Engineer: The target is the UV-damaged DNA-binding protein rad7 from an unclassified Coemansia: MAAFFARRNGFTRVDLGRCYMLTDNAVQELVRHSGATLRHLSLNSVDDSLTQNGLLALAGQMFEQCVGGKEPRLAEQTLGCVGLEVLDVSWVRSTTDNVLETVVSQCKRLASISVYGCGSVSAFAPVRPGLKYVGRECDTL

The starting design is this nanobody: EVQLVESGGGVVQPGGSLRLSCVASRIFDLSPMMAWYRQTPGNQRDWLATIILDTTKYYADSVKGRFTVSRDNAKNTVYLQMNSLRPEDTALYYCRDRIRDYWGQGTLVTVSS

A model of the two together, with the target as the first chain:
Amino acid sequence: MAAFFARRNGFTRVDLGRCYMLTDNAVQELVRHSGATLRHLSLNSVDDSLTQNGLLALAGQMFEQCVGGKEPRLAEQTLGCVGLEVLDVSWVRSTTDNVLETVVSQCKRLASISVYGCGSVSAFAPVRPGLKYVGRECDTL
Amino acid sequence: EVQLVESGGGVVQPGGSLRLSCVASRIFDLSPMMAWYRQTPGNQRDWLATIILDTTKYYADSVKGRFTVSRDNAKNTVYLQMNSLRPEDTALYYCRDRIRDYWGQGTLVTVSS
């Protein structure tokens, strides 16, 4: 998956839903090569294989995979997905208010974030005019 | 600009515990990647621990199992809980914003009888 994104660029709409083996590196390569053009991204049901490090790639923060005992490094910093309008991270359980704060701050065109099954996304998730959360548990009360 | 202020250093007996705090200025939130280091006189700074957001934590082998890094975003603060302290843990302790590359001024920890 990472090699596929490294060899191609200019994607505007990408659906990686239920890619259970999707790695942080694959998302990093997507953002490196298509981040500037990407407007719609679904990572729906990419559960335990994607960590907060992979989600931070959407904000252009790309961390080196770290083997224990060694200091982790920020391998690269880019602008991220500055044109991203629609993000679906439903059932990506590594999604938290804190990761969203970074992503929303950098991805200023985000209008919709789907967060079904993201139990760590609360009423304190970042707010901005024109941004809506879909499937947030606190909103169903 | 971002200012990082460490506190909580002091004198403690071997086997004791301390909790260090690193508060970021109210102008900027804590960055996603914060780290702790220490330095003894005449030596380079040694990396101790890194926290990415609130859950992903890495430790140097020398402190793994004794030190715990954590963060409280509401207080704009990163913590280093240091347990089972030894005389060789005596050092000036620094926090660092790894995204913005800012350092604090440090807080002194002395472990002695």

How does it sit, with each chain numbered sequentially?

Analyst: Binder M33, Y37, W47, T50, Y58 and R98 gather around the target's G69–P72 loop and the neighboring strands. Binder P32, L53, D54 and T55 meet the helices carrying target Q52, L56, N98 and T102. Every structure is predicted and every effect judged by a computed interface score, with nothing measured experimentally.

Engineer: What does L53Y in CDR2 do?

Analyst: Predicted affinity is lower. Leucine rests against target Q52, L56, N98 and V99, whereas the tyrosine variant cannot be placed reliably. The ring may be too bulky for this helical surface.

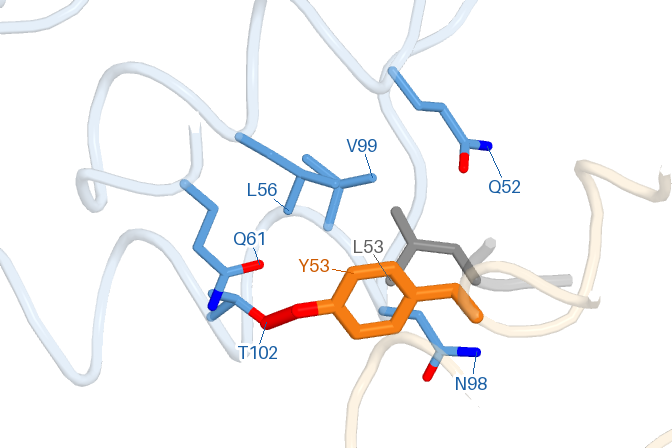
L53Y beside target Q52, L56, N98 and V99, with the old side chain gray, the new one orange and target residues blue. The close-ups each come from a single predicted structure, whose polar contacts are dashed; the text follows the consensus of the predictions, so the two can differ.

Engineer: And M33W+D54L, in CDR1 and CDR2?

Analyst: The calculation disfavors it. Methionine lies against target F63, P72 and R73, and aspartate hydrogen-bonds to target N98. No dependable pose emerges afterward. Tryptophan adds bulk and leucine's side chain cannot hydrogen-bond, so either could be responsible.

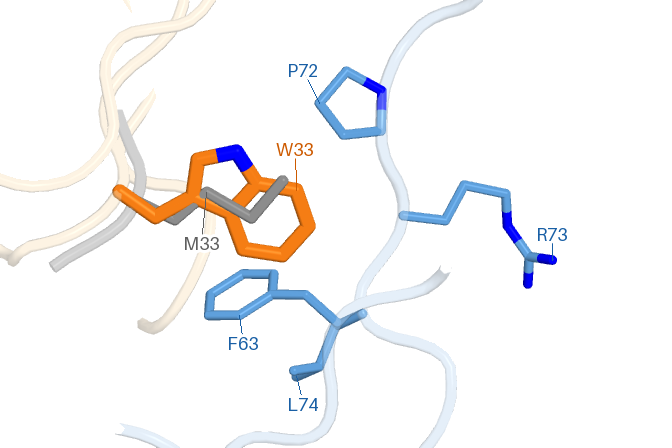
M33W with target F63, P72, R73 and L74.

Engineer: What about L53T+T55D in CDR2?

Analyst: It is inferior by the score. It replaces the leucine touching the target helices and the threonine bonded to target Q52. The new placement is uncertain, so lost hydrophobic surface and added charge are only possible explanations.

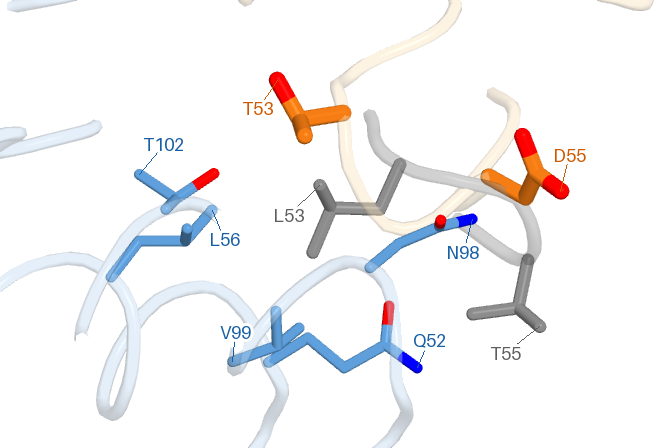
L53T+T55D near target Q52, L56, N98 and V99.

Engineer: How does D29K+L30I in CDR1 fare?

Analyst: It is predicted to boost binding and becomes the parent sequence, the base for further substitutions. Binder D29 puts a negative charge near target E101, while lysine forms a salt bridge with it. Neither residue at binder position 30 holds a steady target contact. Turning repulsion into attraction is the likely explanation, though the substitutions are not separated.

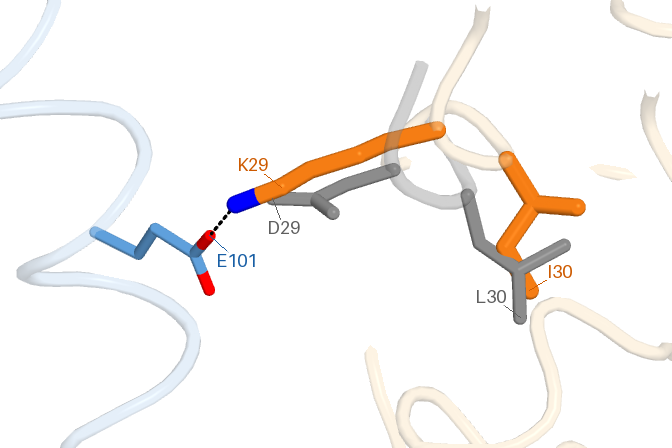
D29K+L30I with target E101.

Engineer: What happens with L53D?

Analyst: Predicted affinity is much lower. Leucine's packing against the target helices gives way to an unreliable pose. A carboxylate is plausibly costly to strip of water beside the target's hydrophobic L56 and V99.

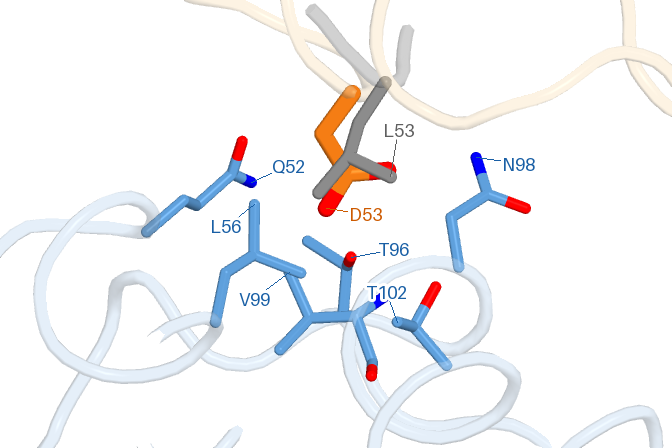
L53D among target Q52, L56, N98 and V99.

Engineer: And K29V+L53I?

Analyst: This variant is disfavored. Valine gives up the salt bridge to target E101, and isoleucine keeps target Q52, L56 and N98 but misses V99. That fits a useful charge at binder position 29, although isoleucine's different branching could also matter.

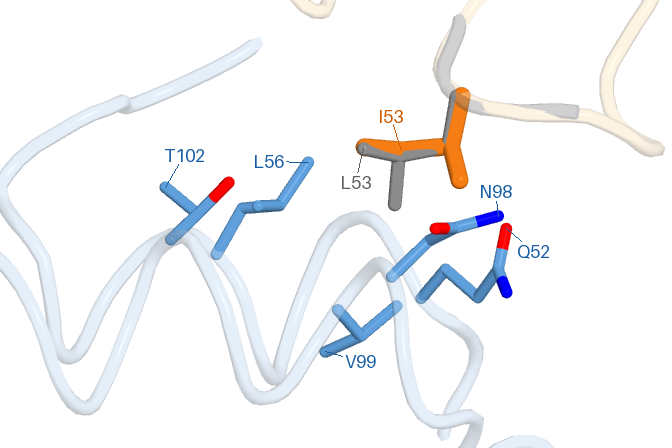
L53I facing target Q52, L56, N98 and V99.

Engineer: What about T50Q+R96T, in CDR2 and CDR3?

Analyst: The pair is predicted to diminish binding. Binder T50 sits against target P72, while binder R96 has no persistent target partner. The variant lacks a trustworthy pose, so contacts cannot say whether the longer glutamine or the missing charge matters.

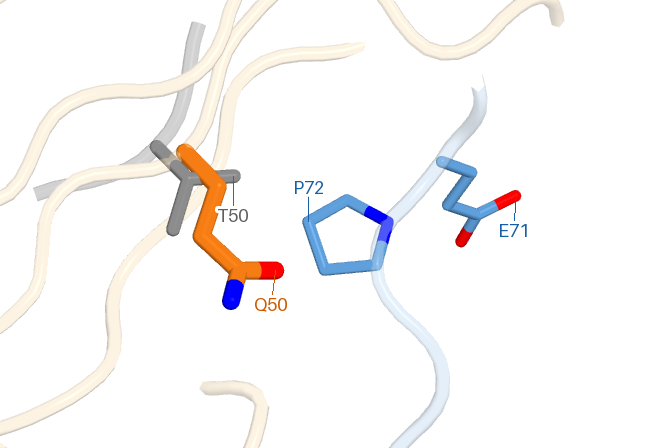
T50Q beside target E71 and P72.

Engineer: What does P32N+T56N do, in CDR1 and CDR2?

Analyst: Predicted affinity is much higher, and both substitutions join the parent sequence. Proline only rests on target T102, whereas binder N32 hydrogen-bonds to target Q61 and T102. Binder T56 grazes target Q52, whereas asparagine there bonds to target N53. Amides both donate and accept hydrogen bonds, which seems to suit these polar partners, even though binder L53 and N73 lose their contacts with target N98. Neither substitution can take sole credit.

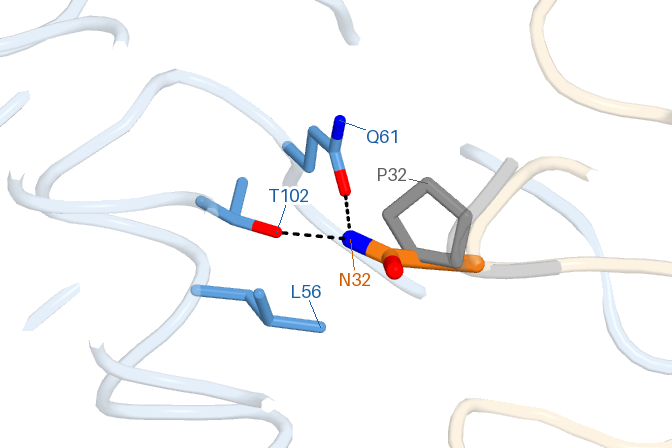
P32N with target L56, Q61 and T102.

Engineer: How about T50L+Y58L in CDR2?

Analyst: The calculation strongly disfavors it. Both positions still touch target P72, but binder position 58 loses target C66. Elsewhere, binder M33 leaves target P72 and R73, and binder I99 leaves target F63. The leucines may unsettle the fit around the loop.

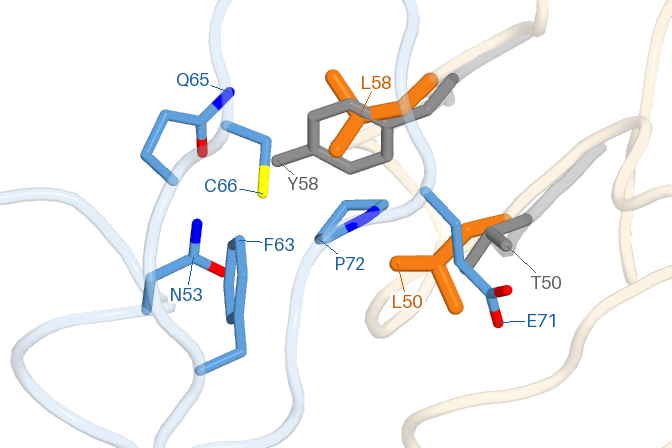
T50L+Y58L near target F63, C66, E71 and P72.

Engineer: And N32F+N56T?

Analyst: It is far inferior by the score. Phenylalanine lies against target L56, Q61 and F63 but forfeits the hydrogen bonds to Q61 and T102, while the restored threonine loses the bond to target N53. Neighboring contacts shift too. Hydrophobic packing apparently cannot replace what the asparagines supply together.

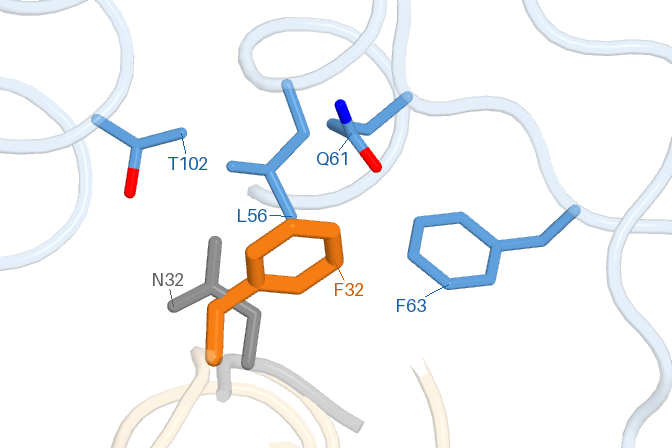
N32F among target L56, Q61, F63 and T102.

Engineer: What comes of M33Y+I52T, in CDR1 and CDR2?

Analyst: Predicted affinity is lower. Tyrosine keeps target F63 but trades P72 and R73 for L56. Threonine still touches target F63, with less nonpolar surface to offer than isoleucine. Binder N32 gains target L56, while binder I99 loses target F63. Poorer coverage of the loop and strands is a possible cause.

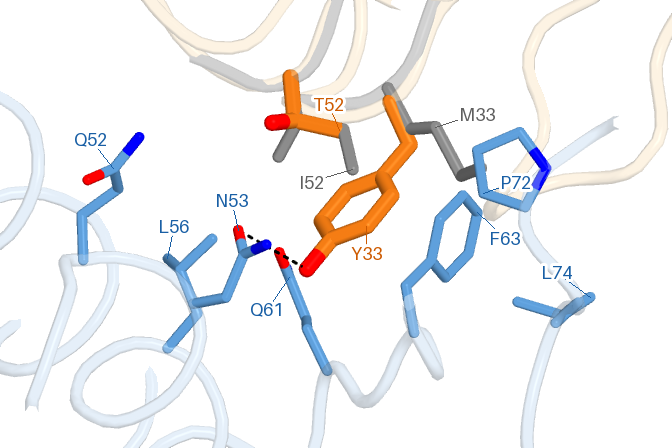
M33Y+I52T with target L56, F63, P72 and L74.

Engineer: And T50Q+Y58W?

Analyst: It is predicted to diminish binding. Both positions retain target P72, and tryptophan meets target Q65 instead of C66. Binder R96 gains a salt bridge to target E71, but binder M33 loses target P72 and R73, and binder I99 loses target L74. The new charge pair seemingly fails to offset the disturbed packing.

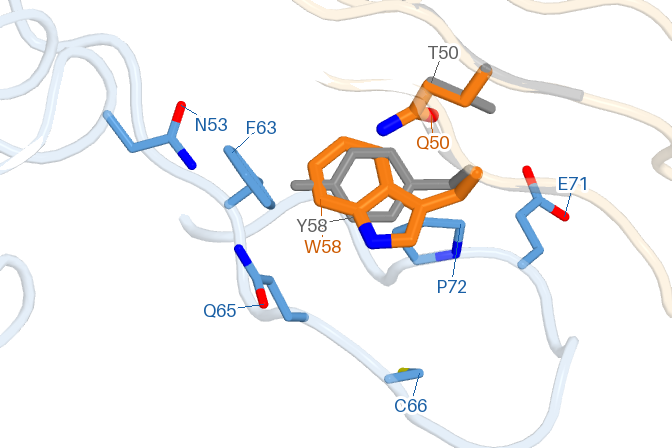
T50Q+Y58W beside target Q65, C66, E71 and P72.

Engineer: What does T50L do alone?

Analyst: It is strongly disfavored, so a large drop can occur with binder Y58 intact. Leucine touches target P72 as threonine does, yet binder M33 again loses target P72 and R73, now gaining L74, and binder I99 loses target F63. With the glutamine variants, this suggests that larger side chains here disturb how the loop is seated.

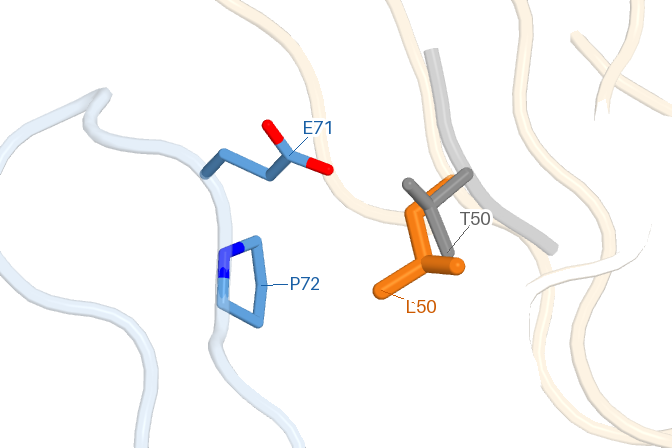
T50L next to target E71 and P72.

Engineer: How about L53Y+R98L, in CDR2 and CDR3?

Analyst: Predicted affinity is far lower. Binder L53 contacts target Q52, L56 and V99, and binder R98 forms a salt bridge with target E71. The variant has no reliable placement. Tyrosine is already disfavored in the starting design, and removing the arginine's charge probably adds to the cost.

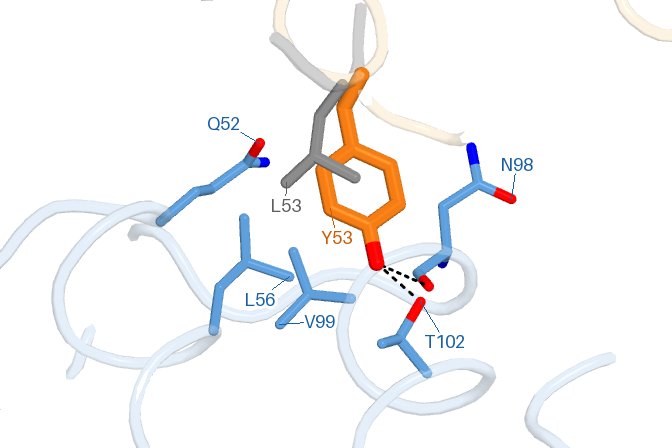
L53Y near target Q52, L56, N98 and V99.

Engineer: And L53G?

Analyst: It is superior by the score and enters the parent sequence. Leucine's packing against target Q52, L56 and V99 dwindles to glancing contact with Q52, L56 and N98. However, binder N32 now touches target L56 and hydrogen-bonds to target N98, and binder M33 takes over target L74 from binder I99. Glycine has no side chain and permits unusual backbone angles, so it may let its neighbors settle in a way the other replacements cannot. Its benefit is seen only with binder N32 and N56 present.

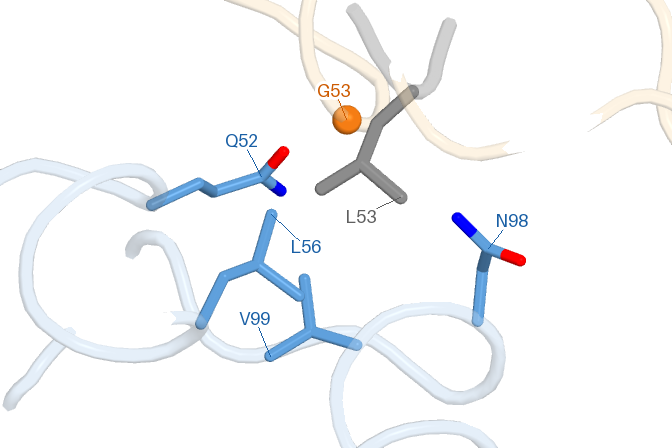
L53G facing target Q52, L56, N98 and V99.

Engineer: What does M33Y do alone?

Analyst: The calculation disfavors it. Methionine spans target F63, P72, R73 and L74. Tyrosine keeps F63 and P72 and hydrogen-bonds to target E71 and the P72 backbone, but it loses target R73 and L74, and binder R98 loses its own bond to that backbone. A flexible chain probably follows this surface better than a rigid ring.

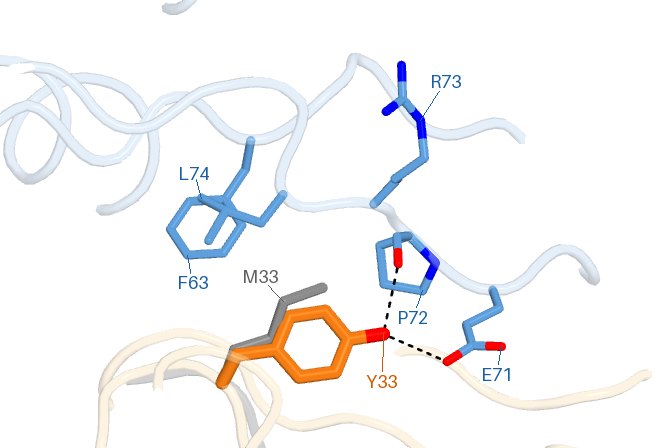
M33Y with target F63, E71, P72, R73 and L74.

Engineer: Which design is best overall?

Analyst: The one carrying D29K+L30I+P32N+L53G+T56N, which has a confidently modelled interface and much higher predicted affinity than the start: EVQLVESGGGVVQPGGSLRLSCVASRIFKISNMMAWYRQTPGNQRDWLATIIGDTNKYYADSVKGRFTVSRDNAKNTVYLQMNSLRPEDTALYYCRDRIRDYWGQGTLVTVSS

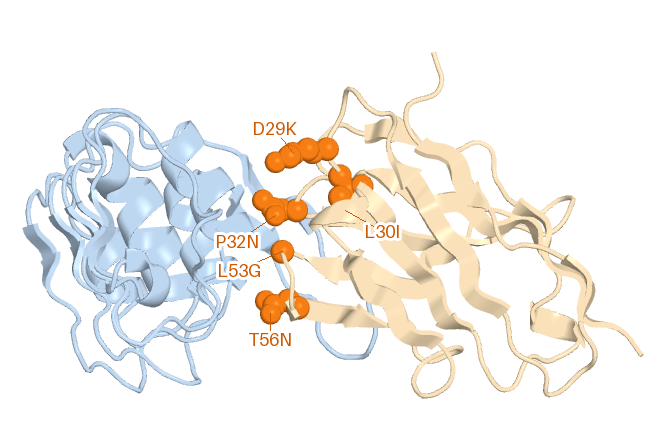
The whole final complex, with the target pale blue, the binder pale orange and side chains that differ from the start as orange spheres.

Engineer: So what does this target want from a binder?

Analyst: Along the target helices, the predictions favor complementary charge and compact polar side chains. That means binder K29 opposite target E101, binder N32 bonding to target Q61, N98 and T102, and binder N56 bonding to target T51 and N53, though each arrives in a paired substitution. Binder D54 and T55 add hydrogen bonds around target Q52. In that setting glycine is favored at binder position 53, where tyrosine and aspartate are disfavored in earlier backgrounds.

Around the target loop, the predictions favor keeping a small T50, a flexible M33 and probably the positive R98 facing target E71. Binder Y37, W47, I52 and Y58 complete that surface, although their separate contributions are untested. The changes to avoid are larger residues at binder position 50, aromatic rings at 33, and probably a negative charge at 29 or a ring at 32. A new hydrogen bond or salt bridge need not raise predicted affinity when it comes with lost packing nearby.